Side-chain replacements in a minibinder against a Methylovorus LprI-domain protein

The starting design was a helical minibinder of 66 residues that sat against a mostly helical surface of its target, the lysozyme inhibitor LprI N-terminal domain-containing protein from Methylovorus. All structures and changes in binding described here were computed, and none was checked by experiment.

Starting design: MSELEKQVKEIEEEIEKLENIEDLMKLAKKLVKMAKENPDDPEVGFEIPKLLIKVIVKVEKLKEKQ

Target sequence: MQTHHLIRHASLLLLLIGAVAHAAPISKPNYEAGKVRVQEAYQQEKALCDHVSGNDSEVCLEQARANRNIQLAELEAQFKGSQAAWIEAEQEKAESNYNVAKQTCQGMIEEDTKRVCMSKARGERDSAFTAIAAERMPDNRTEAQLDDALKKCSALSGNEQNACREQAKKRYGKS

Folding the sequences together gives this model.
């Protein structure tokens, strides 16, 4: 009898360290089949856009393109299994979501409302790009780890603080 | 051409030229500094994250060759 506690603890996300070190890349046949499924889904989604008009139709079409582009980028990353391919898929997701948001804004009648909409959409894209970059800067992680460790040392005083700071520097301050 | 546009082009050329991880990470730190120094500039907020991603992608590709 297997307990589900290990399954919950396996969700401790260590397998989500973007390296996909424990997930094998998908096979070439599965990659090719996946591309066919993405294209079929895109054609179906695009056809549904015929049931709306005006800017709603343009948003519908942009969403269909976004879904296709994101799914293709993620599929390629699954096939390549490389960190660079996953970063490129995350970038595509942010860019595609931004394109949908821009098109949504274009349907707004009041000019100040449209301007605020466009500014928000741009800000969300810029924040997503910054987050992608921040997660992948190892030198910044080491600096952040050292800074965090030194902040914890400030709760101590005298020789204890000095020893804490020296140990933190030894642990995180080496290149 | 604005001063930022000139800096972006120069940085893009530098990314293509640099072929070692240490130099690319130094460039990434420079880009983070540029963003921190210009927190309310919308063009910096648009351009610098794009350049950072290009640098980080190249770093990961170089790691794959090692």
């Amino acid at each position: 009898m297997q307990t589900h506690h290990l399954i919950r603890h396996a969700s401790l996300l260590l397998l989500l360290i973007g390296a996909v070190a424990h997930a094998a890349p998908i096979s070439k046949p599965n990659y090719e089949a996946g591309k066919v499924r993405v294209q079929e889904a895109y054609q179906q989604e695009k056809a549904l856009c015929d049931h709306v008009s005006g800017n709603d139709s343009e948003v519908c079409l942009e969403q269909a393109r976004a879904n296709r582009n994101i799914q293709l980028a993620e599929l390629e990353a699954q096939f390549k299994g490389s960190q660079a391919a996953w970063i490129e898929a995350e970038q595509e997701k942010a860019e595609s979501n931004y394109n949908v948001a821009k098109q949504t804004c274009q349907g707004m009648i009041e000019e100040d409302t449209k301007r605020v909409c466009m500014s928000k959409a741009r800000g969300e894209r810029d924040s997503a790009f910054t987050a992608i970059a921040a997660e992948r800067m190892p030198d910044n992680r080491t600096e952040a780890q050292l800074d965090d460790a030194l902040k914890k040392c400030s709760a101590l005083s005298g020789n204890e603080q000095n020893a804490c700071r020296e140990q933190a520097k030894k642990r995180y301050g080496k290149s | 051409m604005s001063e930022l546009e000139k800096q972006v082009k120069e940085i893009e050329e530098e990314i293509e030229k640099l072929e070692n991880i240490e130099d690319l990470m130094k460039l990434a730190k420079k880009l983070v500094k540029m963003a921190k120094e210009n927190p309310d500039d919308p063009e910096v907020g648009f351009e610098i994250p794009k350049l950072l991603i290009k640098v980080i992608v190249k770093v990961e590709k170089l790691k794959e060759k090692q």

The binder's third helix supplied most of the interface. At one end, its Phe46 lay against target Arg122 and Arg125. In the middle, binder Pro49, Lys50, Leu52, Ile53 and Ile56 covered a patch around target Phe129, Ile132 and Ala133. Farther along, binder Val57, Glu60 and Lys61 met target Gln83, Ala84, Ile87 and Glu88. From the second helix, Met25 and Ala28 touched the target loop at Met137, and Lys29 formed a salt bridge with target Glu143. Each design was compared with the working design, the best one so far, which was initially this starting sequence.

The first design carried P42I+I56E, both in the third helix. Binder Pro42 had only grazed target Arg122, while Ile56 had rested on target Ala133 and Arg136. Relative to the working design, predicted affinity was greatly lowered. No reliable bound arrangement emerged, and the pair was dropped. Partly burying a charge at position 56 may have been costly, but the effects of the two replacements could not be separated.

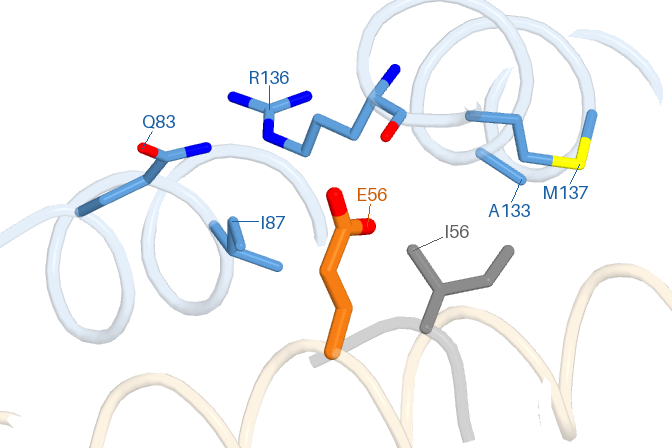
I56E near target Ala133, Arg136 and Met137, with the old side chain in gray, the new one in orange and target residues in blue. In every panel, a dashed line is a polar contact in that particular model; the discussion ignores those that don't recur across predictions.

I53S changed a residue in the middle of the third helix that had nestled among target Gln91, Phe129 and Ile132. The prediction classed it as strongly affinity-reducing. The binder could no longer be placed with confidence, probably because small, polar serine left a largely hydrophobic patch uncovered.

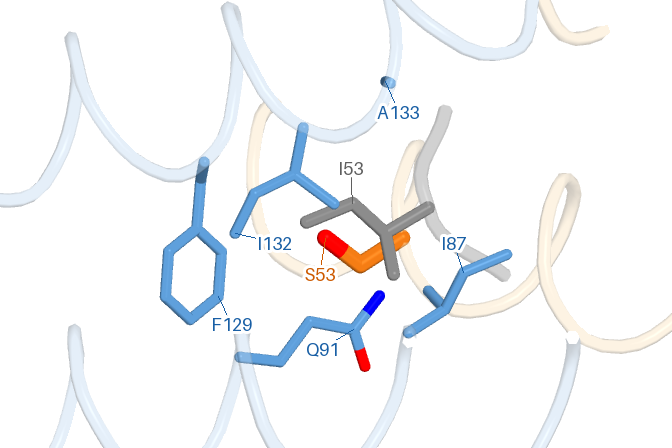
I53S with target Gln91, Phe129 and Ile132.

L52K replaced the neighboring leucine, which had touched target Ala133. The model indicated that it weakened the interface. Lysine still reached Ala133, although binder Phe46 lost its contact with target Arg122. A charged side chain was presumably a poorer partner than leucine for the alanine's methyl group.

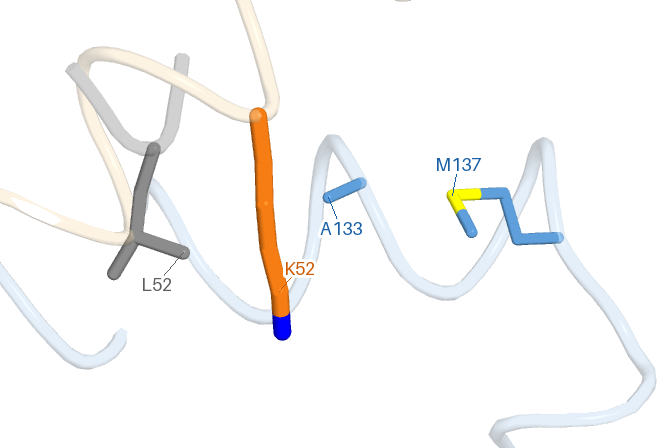
L52K with target Ala133 and Met137.

E60D shortened a glutamate late in the third helix that had lain across target Gln83, Ala84 and Ile87. Carrying it, the binder was expected to attach far less firmly, and no dependable complex was obtained. Since aspartate kept the charge, the likely causes were its shorter reach or its lower tendency to form a helix.

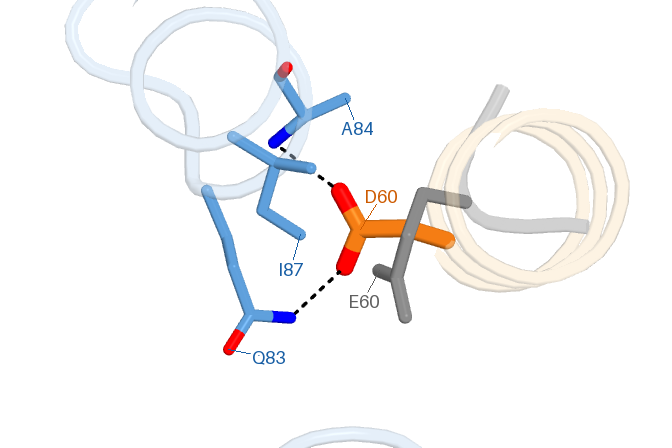
E60D with target Gln83, Ala84 and Ile87.

V57A trimmed a third-helix valine that had leaned on target Ile87 and Glu88. On evaluation, this design was predicted to bind much more weakly than the working design. Its position on the target was uncertain. Alanine may have been too small to maintain the nonpolar contact with Ile87.

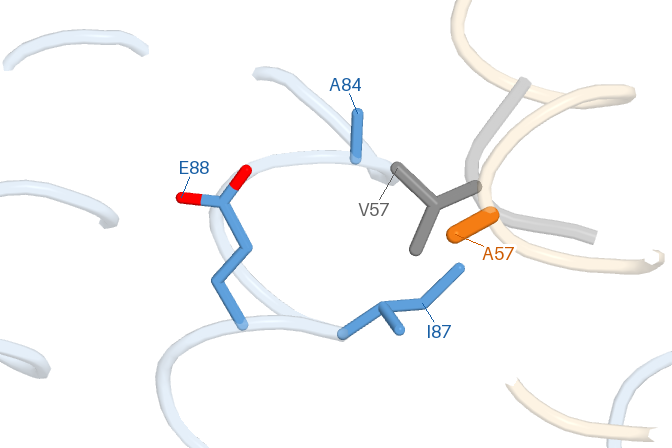
V57A with target Ala84, Ile87 and Glu88.

K50W put tryptophan where a third-helix lysine had lain against target Phe129. Computed affinity fell below that of the working design. Tryptophan also touched Phe129, so the contacts did not explain the loss. Possibly the flexible lysine fitted alongside the ring more easily than a broad, rigid indole could.

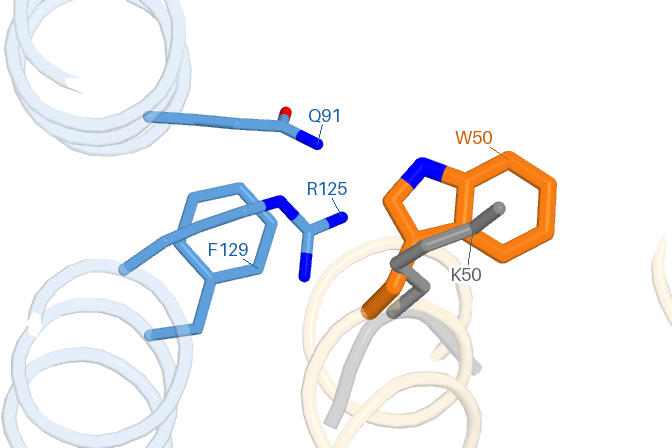
K50W with target Gln91, Arg125 and Phe129.

I56T returned to the binder isoleucine that had rested on target Ala133 and Arg136. It was classified computationally as affinity-reducing. Threonine kept Arg136 and reached target Met137 but lost Ala133. The position seemed to prefer a larger, nonpolar side chain, a reading also consistent with the earlier design containing glutamate there.

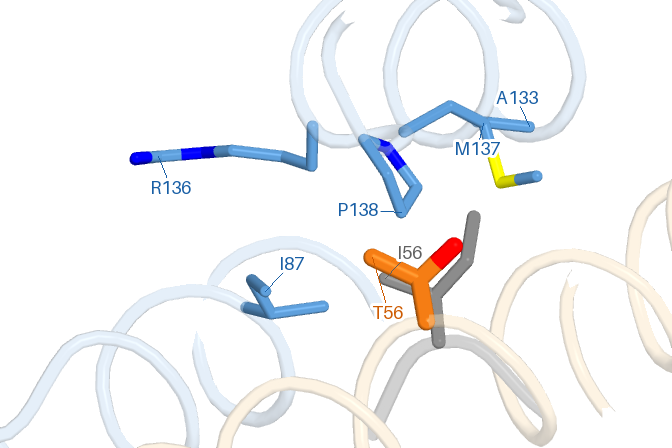
I56T with target Ala133, Arg136 and Met137.

A28Y enlarged a second-helix alanine that had touched target Met137. According to the model, it left the interface about as strong as before. Tyrosine kept the Met137 contact, while binder Leu52 parted from target Ala133. There was apparently room for a ring but no net benefit from one, and alanine was retained.

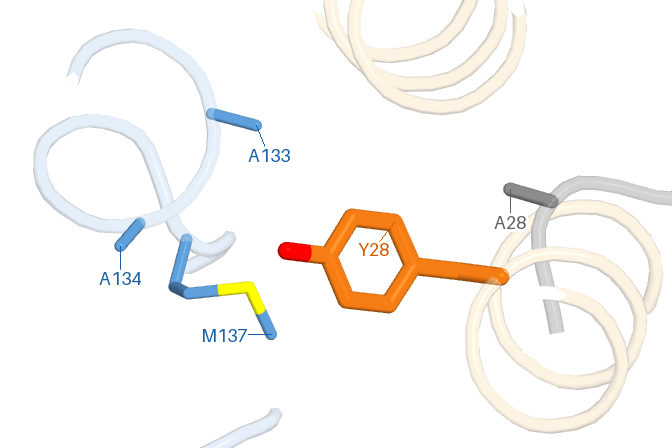
A28Y with target Ala133, Ala134 and Met137.

F46M replaced the phenylalanine early in the third helix, which had contacted target Arg122 and Arg125 and made a backbone hydrogen bond with the latter. With methionine, the binder was expected to attach with roughly equal firmness. The new side chain merely brushed target Arg122, Arg125 and Asp126, suggesting that the ring's contacts had contributed little in this setting. The starting sequence remained the working design.

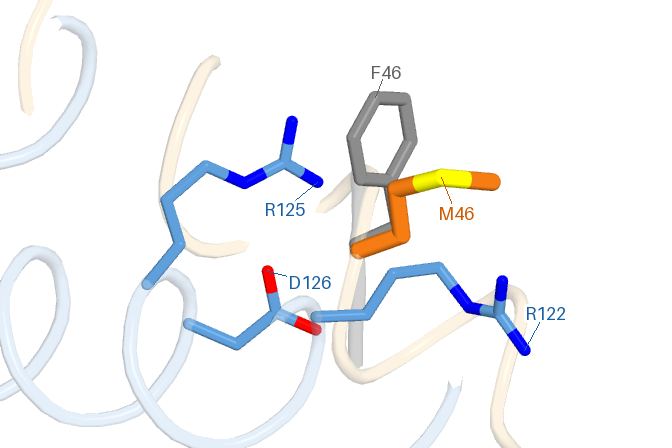
F46M with target Arg122, Arg125 and Asp126.

I21V shortened a second-helix isoleucine that had made no consistent contact with the target. This design was predicted to bind more strongly than the working design and took its place. Valine touched target Glu143, and binder Phe46 lost its contact with target Arg122. That a smaller residue gained a contact suggested a shift in how the binder sat, though the reason for the improvement remained unclear.

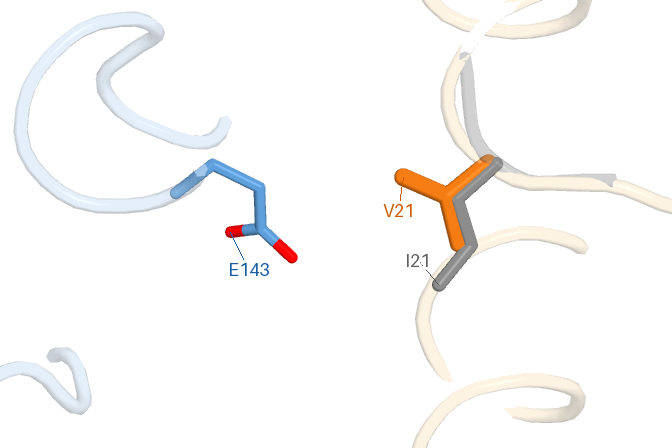
I21V near target Glu143, with the old binder superimposed on the new pose.

V32K+I53L was made on top of I21V. Binder Val32, in the second helix, had scarcely reached target Met137, and Ile53 at this stage touched target Phe129, Ile132 and Ala133. Predicted affinity was raised, and both replacements were carried forward. Lys32 settled against Met137, while Leu53 held the isoleucine's partners and added target Gln91. Binder Phe46 regained target Arg122 and formed backbone hydrogen bonds with target Arg125 and Asp126. Leucine's different branching may have suited the patch, or lysine's long chain may have covered the methionine better, but neither replacement was tested alone.

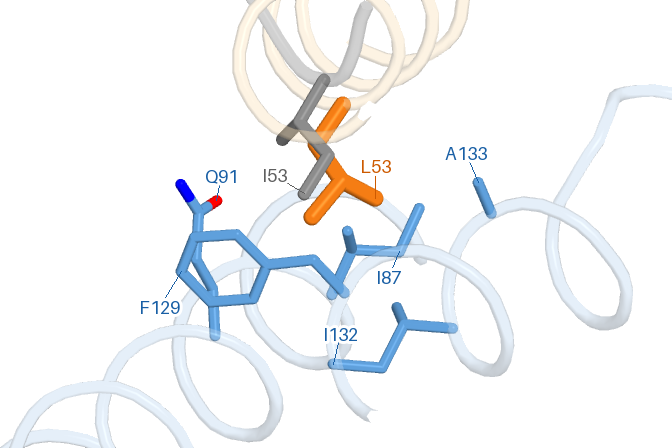
I53L with target Gln91, Phe129, Ile132 and Ala133.

P49T replaced a proline within the third helix that had sat against target Phe129. The calculation classed it as affinity-enhancing, and it joined the working design. Threonine stayed on Phe129, binder Phe46 now reached that ring too, and binder Lys63 formed a salt bridge with target Glu143. In exchange, binder Lys29 lost its bridge to Glu143, and target Arg122 lost both a bridge with binder Glu43 and its contact with Phe46. Proline lacks the amide hydrogen used in helical hydrogen bonds, so replacing it may have let the helix settle differently along the target.

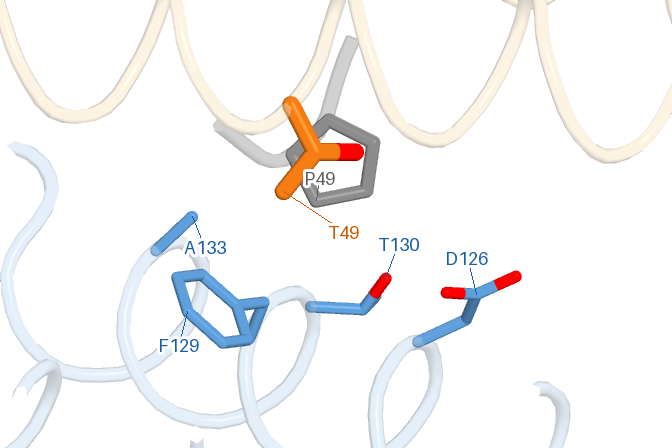
P49T with target Asp126, Phe129 and Thr130.

L53Y put tyrosine in place of the binder leucine enclosed by target Gln91, Phe129, Ile132 and Ala133. The model indicated a greatly weakened interface and gave no trustworthy placement of the binder. The long, hydroxyl-bearing ring probably did not fit the space that leucine had filled.

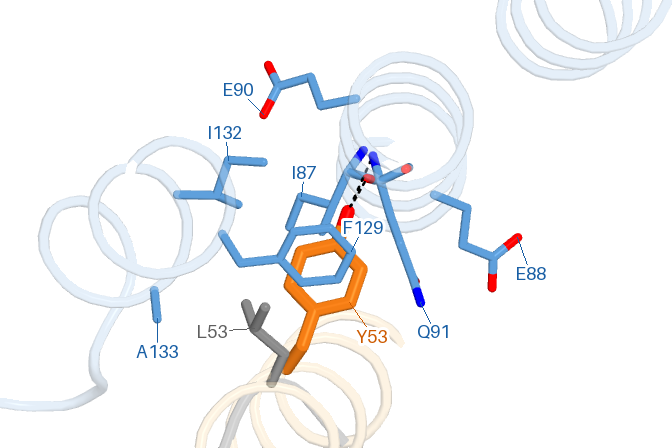
L53Y with target Ile87, Gln91, Phe129 and Ile132.

P42Y+L53F introduced two aromatic residues into the third helix. Binder Pro42 had lightly touched target Asp126, and Leu53 had occupied the patch between target Gln91 and Ala133. Carrying both replacements, the binder was expected to attach much less firmly. No bound arrangement was well defined. Crowding at position 53 was plausible, although this design could not show which replacement was responsible.

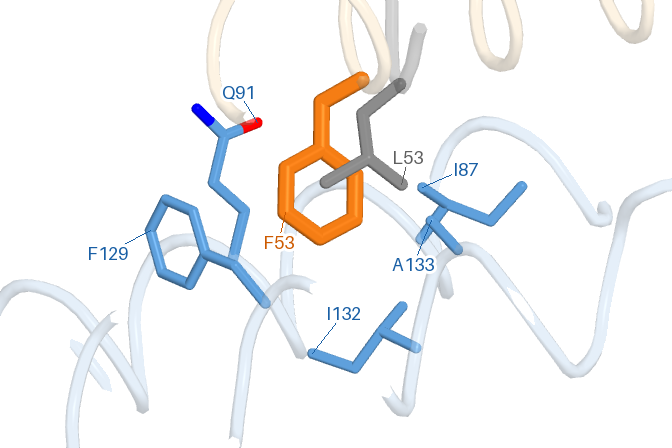
L53F, from P42Y+L53F, with target Gln91, Phe129 and Ile132.

L53F was then made alone, again replacing the leucine that touched target Gln91, Phe129, Ile132 and Ala133. Its computed binding was far weaker than that of the working design. Phenylalanine kept those partners and added target Ile87, and binder Lys32 came back onto target Met137. However, binder Lys50 left Phe129, binder Ile56 left Met137, and the salt bridge from binder Lys63 to target Glu143 broke. The ring probably wedged the helix out of position. This replacement was enough for a large predicted loss without P42Y, and leucine was kept.

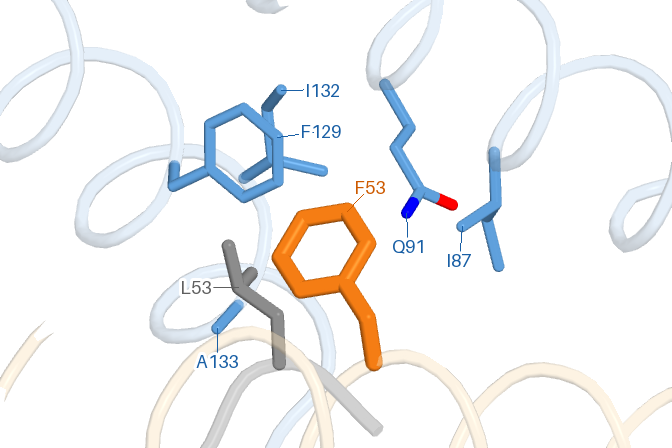
L53F alone with target Ile87, Gln91, Phe129, Ile132 and Ala133.

The best design overall carried I21V+V32K+P49T+I53L. Its interface was modelled with confidence, and it was predicted to bind far better than the starting design.

Final design: MSELEKQVKEIEEEIEKLENVEDLMKLAKKLKKMAKENPDDPEVGFEITKLLLKVIVKVEKLKEKQ

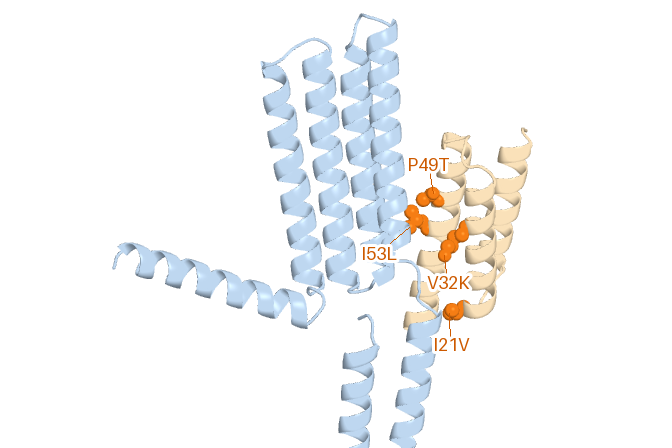
The whole final complex, with the target in pale blue, the binder in pale orange and side chains that differ from the start as orange spheres.

Taken together, the predictions favored a helix presenting medium-sized aliphatic side chains to the target surface formed by Ile87, Phe129, Ile132, Ala133 and Met137. Binder position 53 accepted leucine or isoleucine, whereas serine and the aromatic rings fared far worse. Around it, binder Leu52, Ile56 and Val57 were preferred to the charged, polar or smaller residues tried. Beside target Phe129, the models favored threonine over proline at binder position 49 and lysine over tryptophan at 50. Near target Gln83 and Ala84, they strongly favored glutamate over aspartate at 60.

Polar contacts bordered this core in the final model: binder Lys61 and Lys63 paired with target Glu88 and Glu143, and binder Glu64 hydrogen-bonded to target Ser82 and the backbone of Ala84, though none of these binder residues was varied. Binder positions 28 and 46 tolerated the replacements tried. Val21 and Lys32 belonged to the favored sequence without making steady target contacts in the final model. The changes to avoid, by these predictions, were adding charge or polarity to the aliphatic core, shortening the side chains at 57 or 60, and placing a bulky ring at 50 or 53.